Researcher: The target is a resolvase/invertase-type recombinase catalytic domain-containing protein from Chitinophagaceae.

Its sequence: MHRDQQLPDKKISMTDHIKRRAALLARCSSEANVCDQILKLKQAAAGNYHVDPDDIYGDQVGGGSAFSERAELSRLRANIENGSKQYDVVLATDPSRIARTPEGVQELVEWLEQKGVQLRFVQD

The starting minibinder, 84 residues long: QKLTEEEQWEKFIPYYVKLFNAESVEEKLEIFKQFREAYEALLKKSSPEDRKEFKKMFEKIYKFFGRLLKREKKKKKKKKKKKK

Predicted complex (target, then binder):
Amino acid sequence: MHRDQQLPDKKISMTDHIKRRAALLARCSSEANVCDQILKLKQAAAGNYHVDPDDIYGDQVGGGSAFSERAELSRLRANIENGSKQYDVVLATDPSRIARTPEGVQELVEWLEQKGVQLRFVQD
Amino acid sequence: QKLTEEEQWEKFIPYYVKLFNAESVEEKLEIFKQFREAYEALLKKSSPEDRKEFKKMFEKIYKFFGRLLKREKKKKKKKKKKKK
């Protein structure tokens, strides 16, 4: 009995090239909680979005931190503004990762929408 | 009972999440109804000063999602025209 009749390796689907691209946005005062948020976001993105390591934006800062203290949020906005990254969606676990008020969340959402980027929350 | 603006916001976060994640206009409208009911229940338990702040918060969120719903209706009309 010959073993040469094994099926070839599964071919990579061309649909993998049309997956939407996502940025993962996390913020917490604890490094462990930032890591937990990133894991949740990776799980939510798996199979639905393409995410590279440099598309992960995690700030280890408290909820009352000024935008100047949120280096990773600033990096995300700069990458979108200058066109070096083109995202279809930004994923966060909940609105408090963005701002302490609905005005702060609304500001980012409207800015993202003007850039053609959707914001979605993945908290259950 | 006196709540900070942040604590007021935290009470509405679950509805905000549901509104952002809803995929249809009909689903968003149902969640808006639930959000309104939660807001009205909160008002009954609040001091007059807190009611003023909750009303401001609710109106900001309501106005924002009304704009999103309006934009989604326009996108739906464009898709139907393109199919023709």

How does it sit?

Modeller: The structures and the effects of mutations all come from computation, not experiment. Two binder helices meet the target. On helix 1, Trp9, Ile13, Tyr16, Val17 and Phe20 cover a hydrophobic patch that includes target Pro95, Pro102, Val105, Val109 and Phe121. On helix 3, Met57, Ile61 and Phe64 add packing, while Lys60, Arg67 and Arg71 form salt bridges with target Glu103, Glu110 and Glu113.

Researcher: In the first round, how does Ile61 to Val in the binder affect complex formation?

Modeller: Complex formation is predicted to be favoured. Either side chain rests against target Pro102, but valine is one carbon smaller and may let the helices settle differently. Binder Trp9 trades target Pro95 for Val105, and binder Glu6 stops packing against Arg100. Val61 enters the parent sequence, the best design so far, on which each round builds.

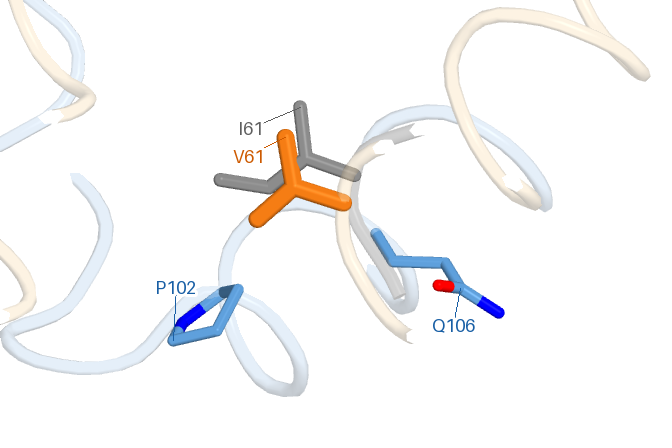
Ile61 to Val beside target Pro102 and Gln106, with the old side chain gray, the new one orange and target residues blue. These views use one predicted model apiece and draw its polar contacts as dashes; some don't hold up in repeat predictions, and the text doesn't count them.

Researcher: What do Arg67 to Tyr and Leu68 to Glu do to affinity?

Modeller: They are predicted to lower it, and no reliable complex emerges. Tyrosine cannot replace the salt bridge to target Glu110, and glutamate puts a negative charge where leucine grazed target Val109 and Glu113. Either could suit this acidic helix poorly.

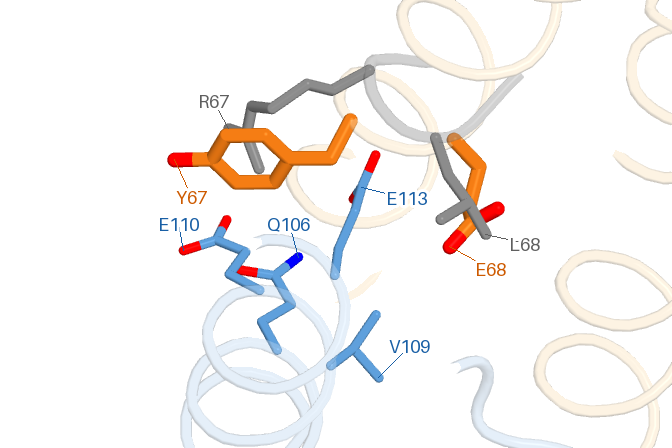
Arg67 to Tyr and Leu68 to Glu, with target Val109, Glu110 and Glu113.

Researcher: How does predicted affinity change with Lys18 to Arg?

Modeller: Predicted affinity falls, and the binder's placement becomes uncertain. This helix 1 lysine has no consistent contact with the target, and arginine keeps its charge, so the contacts don't explain the loss.

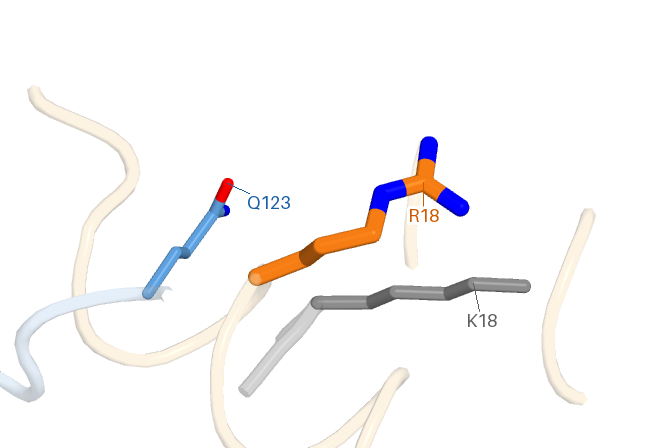
Lys18 to Arg, with target Gln123.

Researcher: If the parent sequence acquires Val17 to Ser and Phe64 to Leu, which way would binding move?

Modeller: Downward, the prediction suggests, with no dependable docking. Binder Val17 covers target Pro95 and Phe121, while Phe64 lies along target Gln106, Val109 and Glu110. Both helices give up hydrophobic surface, a plausible cause, though this round cannot apportion it.

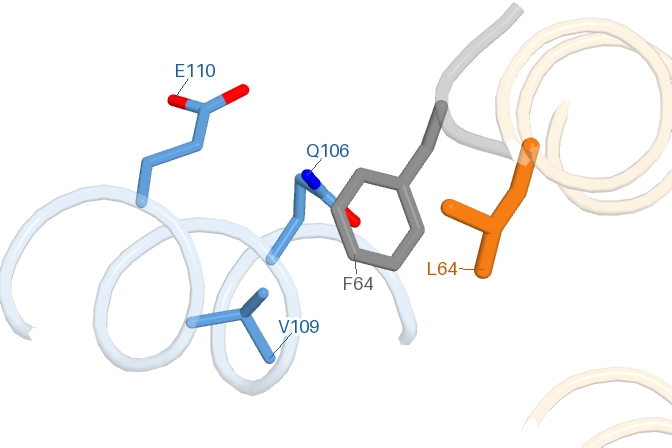
Phe64 to Leu, with target Gln106, Val109 and Glu110.

Researcher: Would Lys18 to Arg with Arg67 to Lys hurt how the binder sticks?

Modeller: Yes, it's predicted to hurt, leaving no clear binding arrangement. Lysine could in principle keep the salt bridge to target Glu110. Since Arg18 is unfavourable alone, the loss cannot be pinned on Lys67.

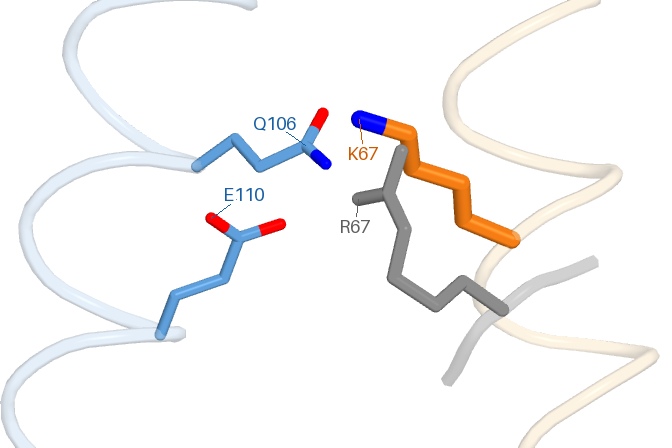
Arg67 to Lys, with target Gln106 and Glu110.

Researcher: Predict the effect of Met57 to Arg and Lys60 to Pro on complex formation.

Modeller: It is predicted to be disfavoured, and the binder has no convincing placement. In the parent sequence, Met57 touches target Pro102 and Lys60 pairs with target Glu103. Proline removes that pairing and may distort helix 3, while arginine brings charge to a nonpolar contact.

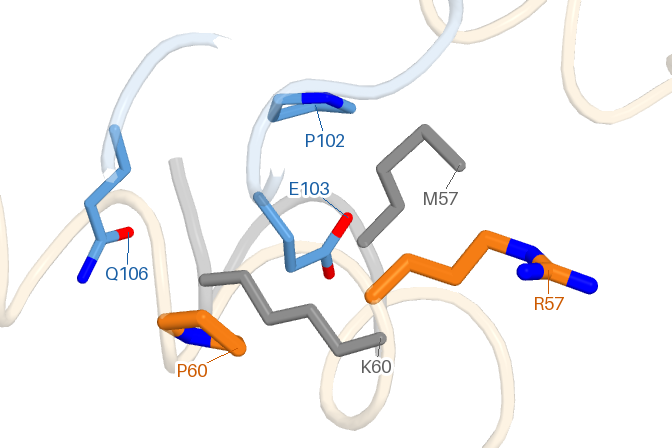
Met57 to Arg and Lys60 to Pro, with target Pro102 and Glu103.

Researcher: What do Phe64 to Trp and Leu68 to Ala do to affinity?

Modeller: They lower it in the prediction, and the new contacts are uncertain. Tryptophan may be too bulky against target Gln106, Val109 and Glu110, or alanine may give up leucine's light touch on target Val109 and Glu113.

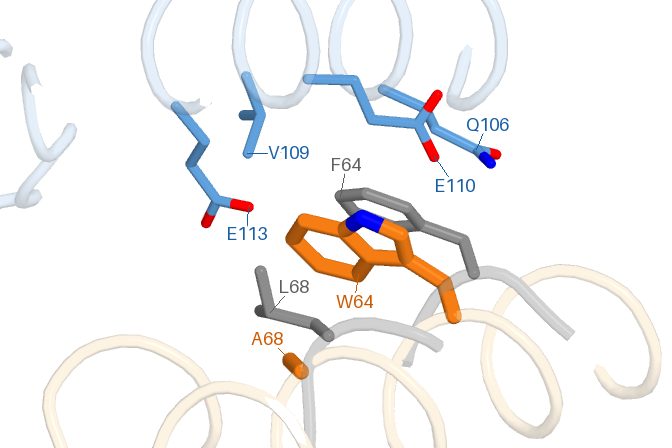
Phe64 to Trp and Leu68 to Ala, with target Gln106, Val109, Glu110 and Glu113.

Researcher: Describe the change in predicted affinity from Phe20 to Val with Arg67 to Lys.

Modeller: Predicted affinity rises, and both join the parent sequence. Binder Phe20 spanned target Val109, Leu119 and Phe121; valine keeps only Phe121. Lys67 preserves the bridge to target Glu110. Binder Tyr16 gains a hydrogen bond to Gln106 and binder Phe64 reaches Pro102, although Trp9 loses its hydrogen bonds to the target backbone at Ala99 and Arg100. Less bulk at position 20 may let the binder reseat, but neither mutation is isolated.

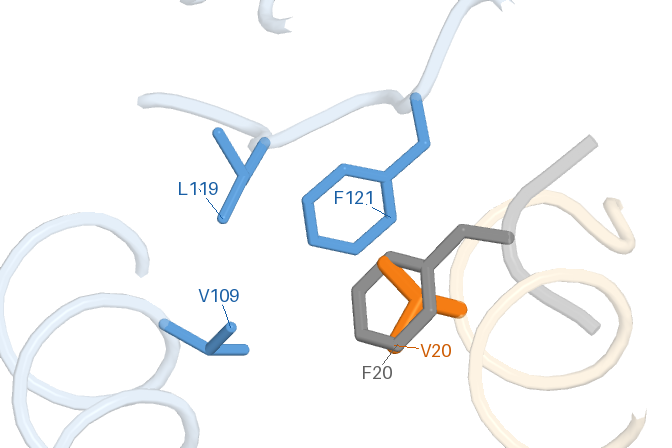
Phe20 to Val, with target Val109, Leu119 and Phe121.

Researcher: Suppose the parent sequence takes Phe64 to Asn and Arg71 to Tyr. Where would binding go?

Modeller: Most likely down, as modelled. Binder Phe64 touched target Pro102, Glu103 and Gln106, and asparagine retains only Gln106. Tyr71 lies against target Glu110 as well as Glu113, and binder Lys75 gains a bridge to Glu113. Those additions may not make up for the lost hydrophobic packing.

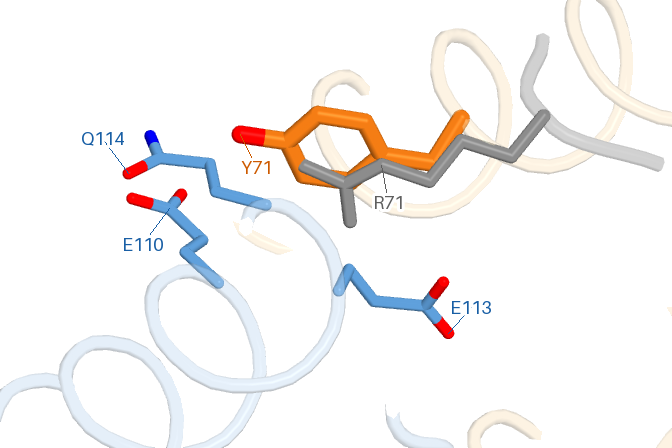
Arg71 to Tyr, with target Glu110, Glu113 and Gln114.

Researcher: Would Val17 to Leu hurt binding?

Modeller: Yes, it's predicted to hurt badly. Leucine still meets target Pro95 and Phe121 and also reaches Asp94, while binder Arg71 gains a bridge to Glu113. The longer side chain may crowd the site or shield the aspartate from water. More contact need not mean a better fit.

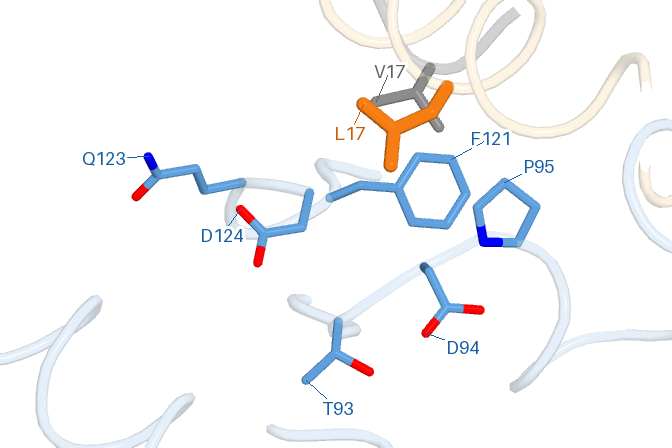
Val17 to Leu, with target Asp94, Pro95 and Phe121.

Researcher: How would Glu6 to Ala with Val17 to Phe affect complex formation?

Modeller: It is predicted to be strongly disfavoured, with no trustworthy bound structure. Alanine shortens a side chain that leaned on target Arg100. Phenylalanine adds still more bulk than leucine by target Pro95 and Phe121, which fits the crowding idea, though both mutations may contribute.

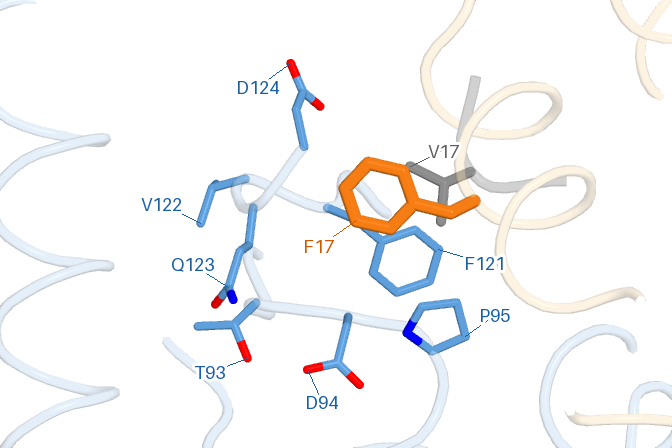
Val17 to Phe, with target Asp94, Pro95, Phe121 and Gln123.

Researcher: What does Phe64 to Asp do to affinity?

Modeller: It sharply lowers predicted affinity, and the docking becomes unreliable. A ring lying against target Pro102, Glu103 and Gln106 gives way to a short carboxylate. That probably costs packing and adds repulsion from the acidic target helix.

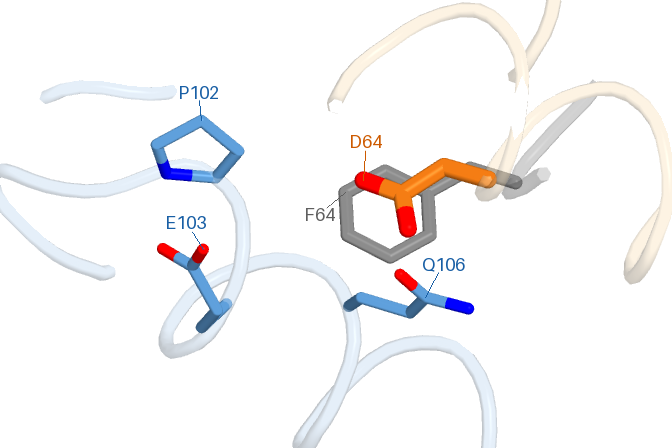
Phe64 to Asp, with target Pro102, Glu103 and Gln106.

Researcher: What happens to predicted affinity with Val20 to Ala and Asn21 to Tyr?

Modeller: Predicted affinity falls steeply, leaving no well-defined complex. Binder Asn21 hydrogen-bonds with target Arg120 and the backbone of Phe121, and tyrosine is unlikely to reproduce the small amide's geometry against that strand. Alanine may also be too short to keep valine's contact with Phe121.

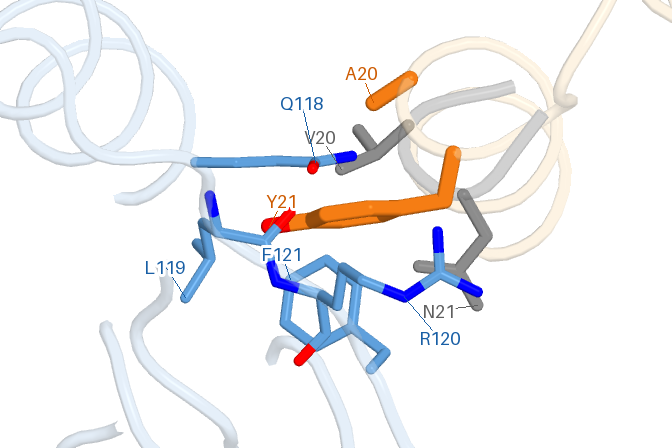
Asn21 to Tyr and Val20 to Ala, overlaid on the earlier design's pose, with target Leu119, Arg120 and Phe121.

Researcher: If the parent sequence acquires only Val17 to Ser, which way would binding move?

Modeller: It is expected to move downward. Serine still touches target Pro95 and Phe121, but a hydroxyl probably suits those nonpolar rings less well. Binder Trp9 gains packing, while Tyr16 loses target Val105 and Gln106, and Phe64 loses target Pro102.

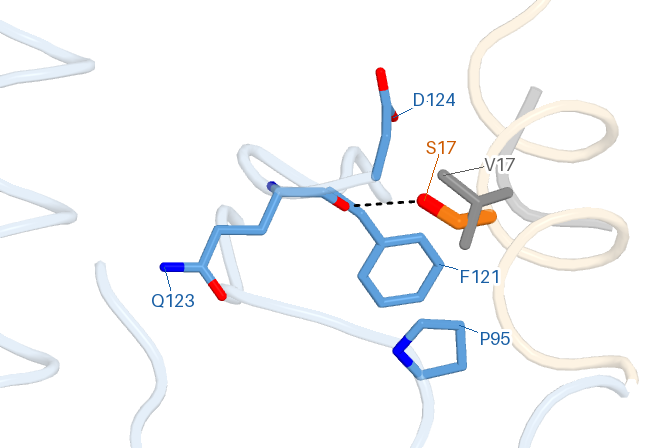
Val17 to Ser, with target Pro95 and Phe121.

Researcher: Would Val20 to Ile with Arg71 to Lys hurt how it sticks?

Modeller: Yes, weaker binding is predicted. Isoleucine keeps valine's contact with target Phe121, and lysine forms a salt bridge with target Glu113, where arginine packed. However, binder Tyr16 loses its hydrogen bond to Gln106, and binder Phe64 leaves Pro102. Both contacts arrived in the round that introduced Val20, so extra bulk here may undo that seating.

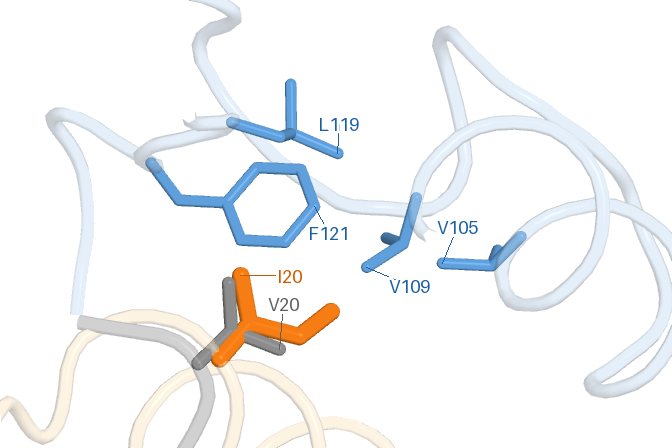
Val20 to Ile, with target Val109, Leu119 and Phe121.

Researcher: Predict the outcome of Phe64 to Leu and Lys76 to Glu on complex formation.

Modeller: They are predicted to leave it about the same, so the parent sequence stays. Leucine retains target Pro102 and Gln106 but not Glu103, and binder position 76 makes no lasting contact either way. Binder Tyr16 picks up target Phe121, and Arg71 bridges to target Glu113. A nonaromatic hydrophobic residue seems tolerable at 64 in this background.

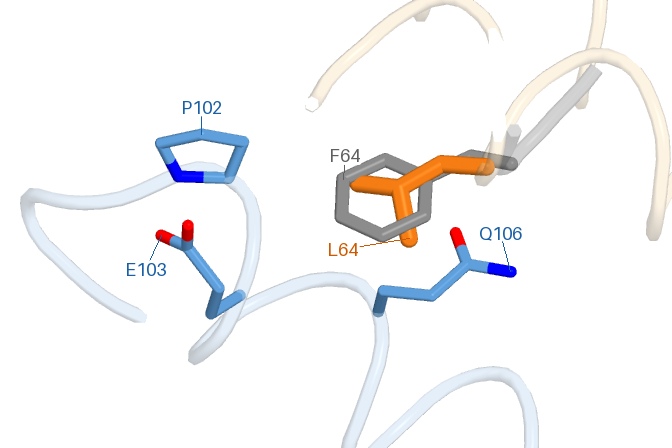
Phe64 to Leu, with target Pro102, Glu103 and Gln106.

Researcher: What do Glu5 to Lys and Trp9 to Phe do to affinity?

Modeller: They greatly lower predicted affinity. Lys5 removes a like-charge approach to target Glu103 without making a stable contact. Phe9 touches target Pro95, Arg100, Thr101, Pro102 and Val105, where tryptophan met only Pro102, and binder Phe64 trades Pro102 for Val109. These contacts don't account for so large a loss.

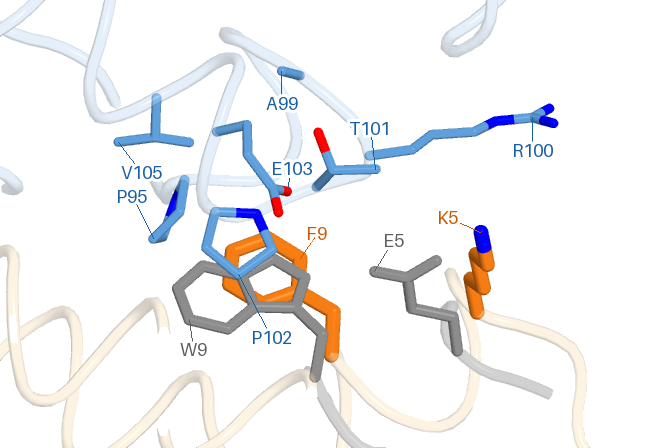
Trp9 to Phe and Glu5 to Lys, with target Pro95, Arg100, Pro102 and Glu103.

Researcher: Describe the change in predicted affinity from Tyr16 to Val with Lys60 to Arg.

Modeller: Predicted affinity rises, and both are kept. Val16 gives up tyrosine's contacts with target Val105 and Gln106 and only brushes Pro95. Arg60 holds the bridge to target Glu103 and adds packing against Pro102. Binder Trp9 regains its hydrogen bond to the Arg100 backbone, Val20 reaches target Leu119, and Glu5 no longer sits close to target Glu103. These gains may outweigh Phe64 losing target Pro102 and Lys67 losing its bridge to target Glu110, but neither mutation can take sole credit.

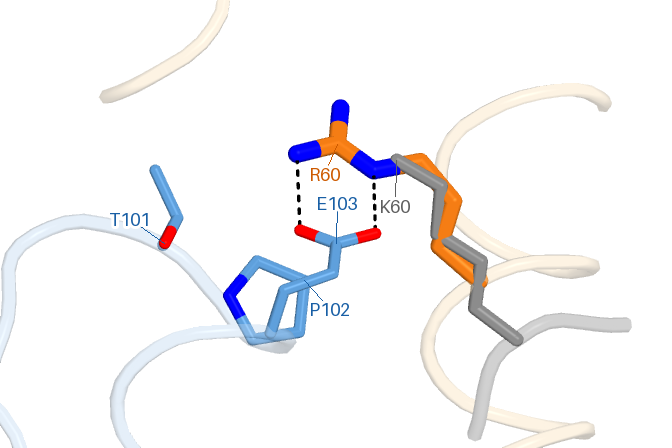
Lys60 to Arg, with target Thr101, Pro102 and Glu103.

Researcher: Which design is best overall?

Modeller: The one carrying Tyr16 to Val, Phe20 to Val, Lys60 to Arg, Ile61 to Val and Arg67 to Lys. It is predicted to bind far better than the start, with a confidently modelled interface.

Its sequence: QKLTEEEQWEKFIPYVVKLVNAESVEEKLEIFKQFREAYEALLKKSSPEDRKEFKKMFERVYKFFGKLLKREKKKKKKKKKKKK

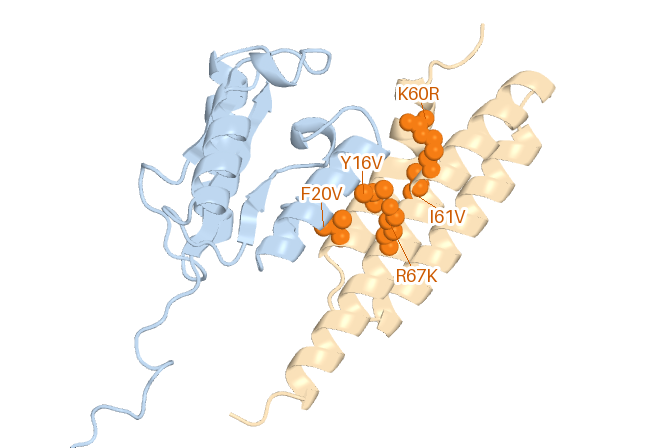
The whole final complex, with the target pale blue, the binder pale orange and side chains that differ from the start as orange spheres.

Researcher: What does this target want from a binder?

Modeller: The predictions favour compact hydrophobic side chains on its nonpolar patch. The clearest cases are binder Val17 against target Pro95 and Phe121, where both leucine and serine do worse, and Val61 against target Pro102. Valines at binder positions 16 and 20 are also favoured, though only as parts of paired mutations. Position 64 suits phenylalanine, or possibly leucine, along the target helix around Gln106.

Around that core, the best design keeps Trp9 and Asn21 hydrogen-bonded to the target backbone at Arg100 and Phe121, with Ile13 and Met57 covering target Pro95 and Pro102. Its charges are complementary: binder Arg60 and Arg71 pair with target Glu103 and Glu113, and binder Glu6 and Glu23 with target Arg100 and Arg120.

The predictions argue against larger or polar residues at binder position 17, aspartate at 64 and, for unclear reasons, arginine at 18. Less directly, paired mutations caution against replacing Trp9 or Asn21, putting proline in helix 3, or removing positive charges that face the target's glutamates.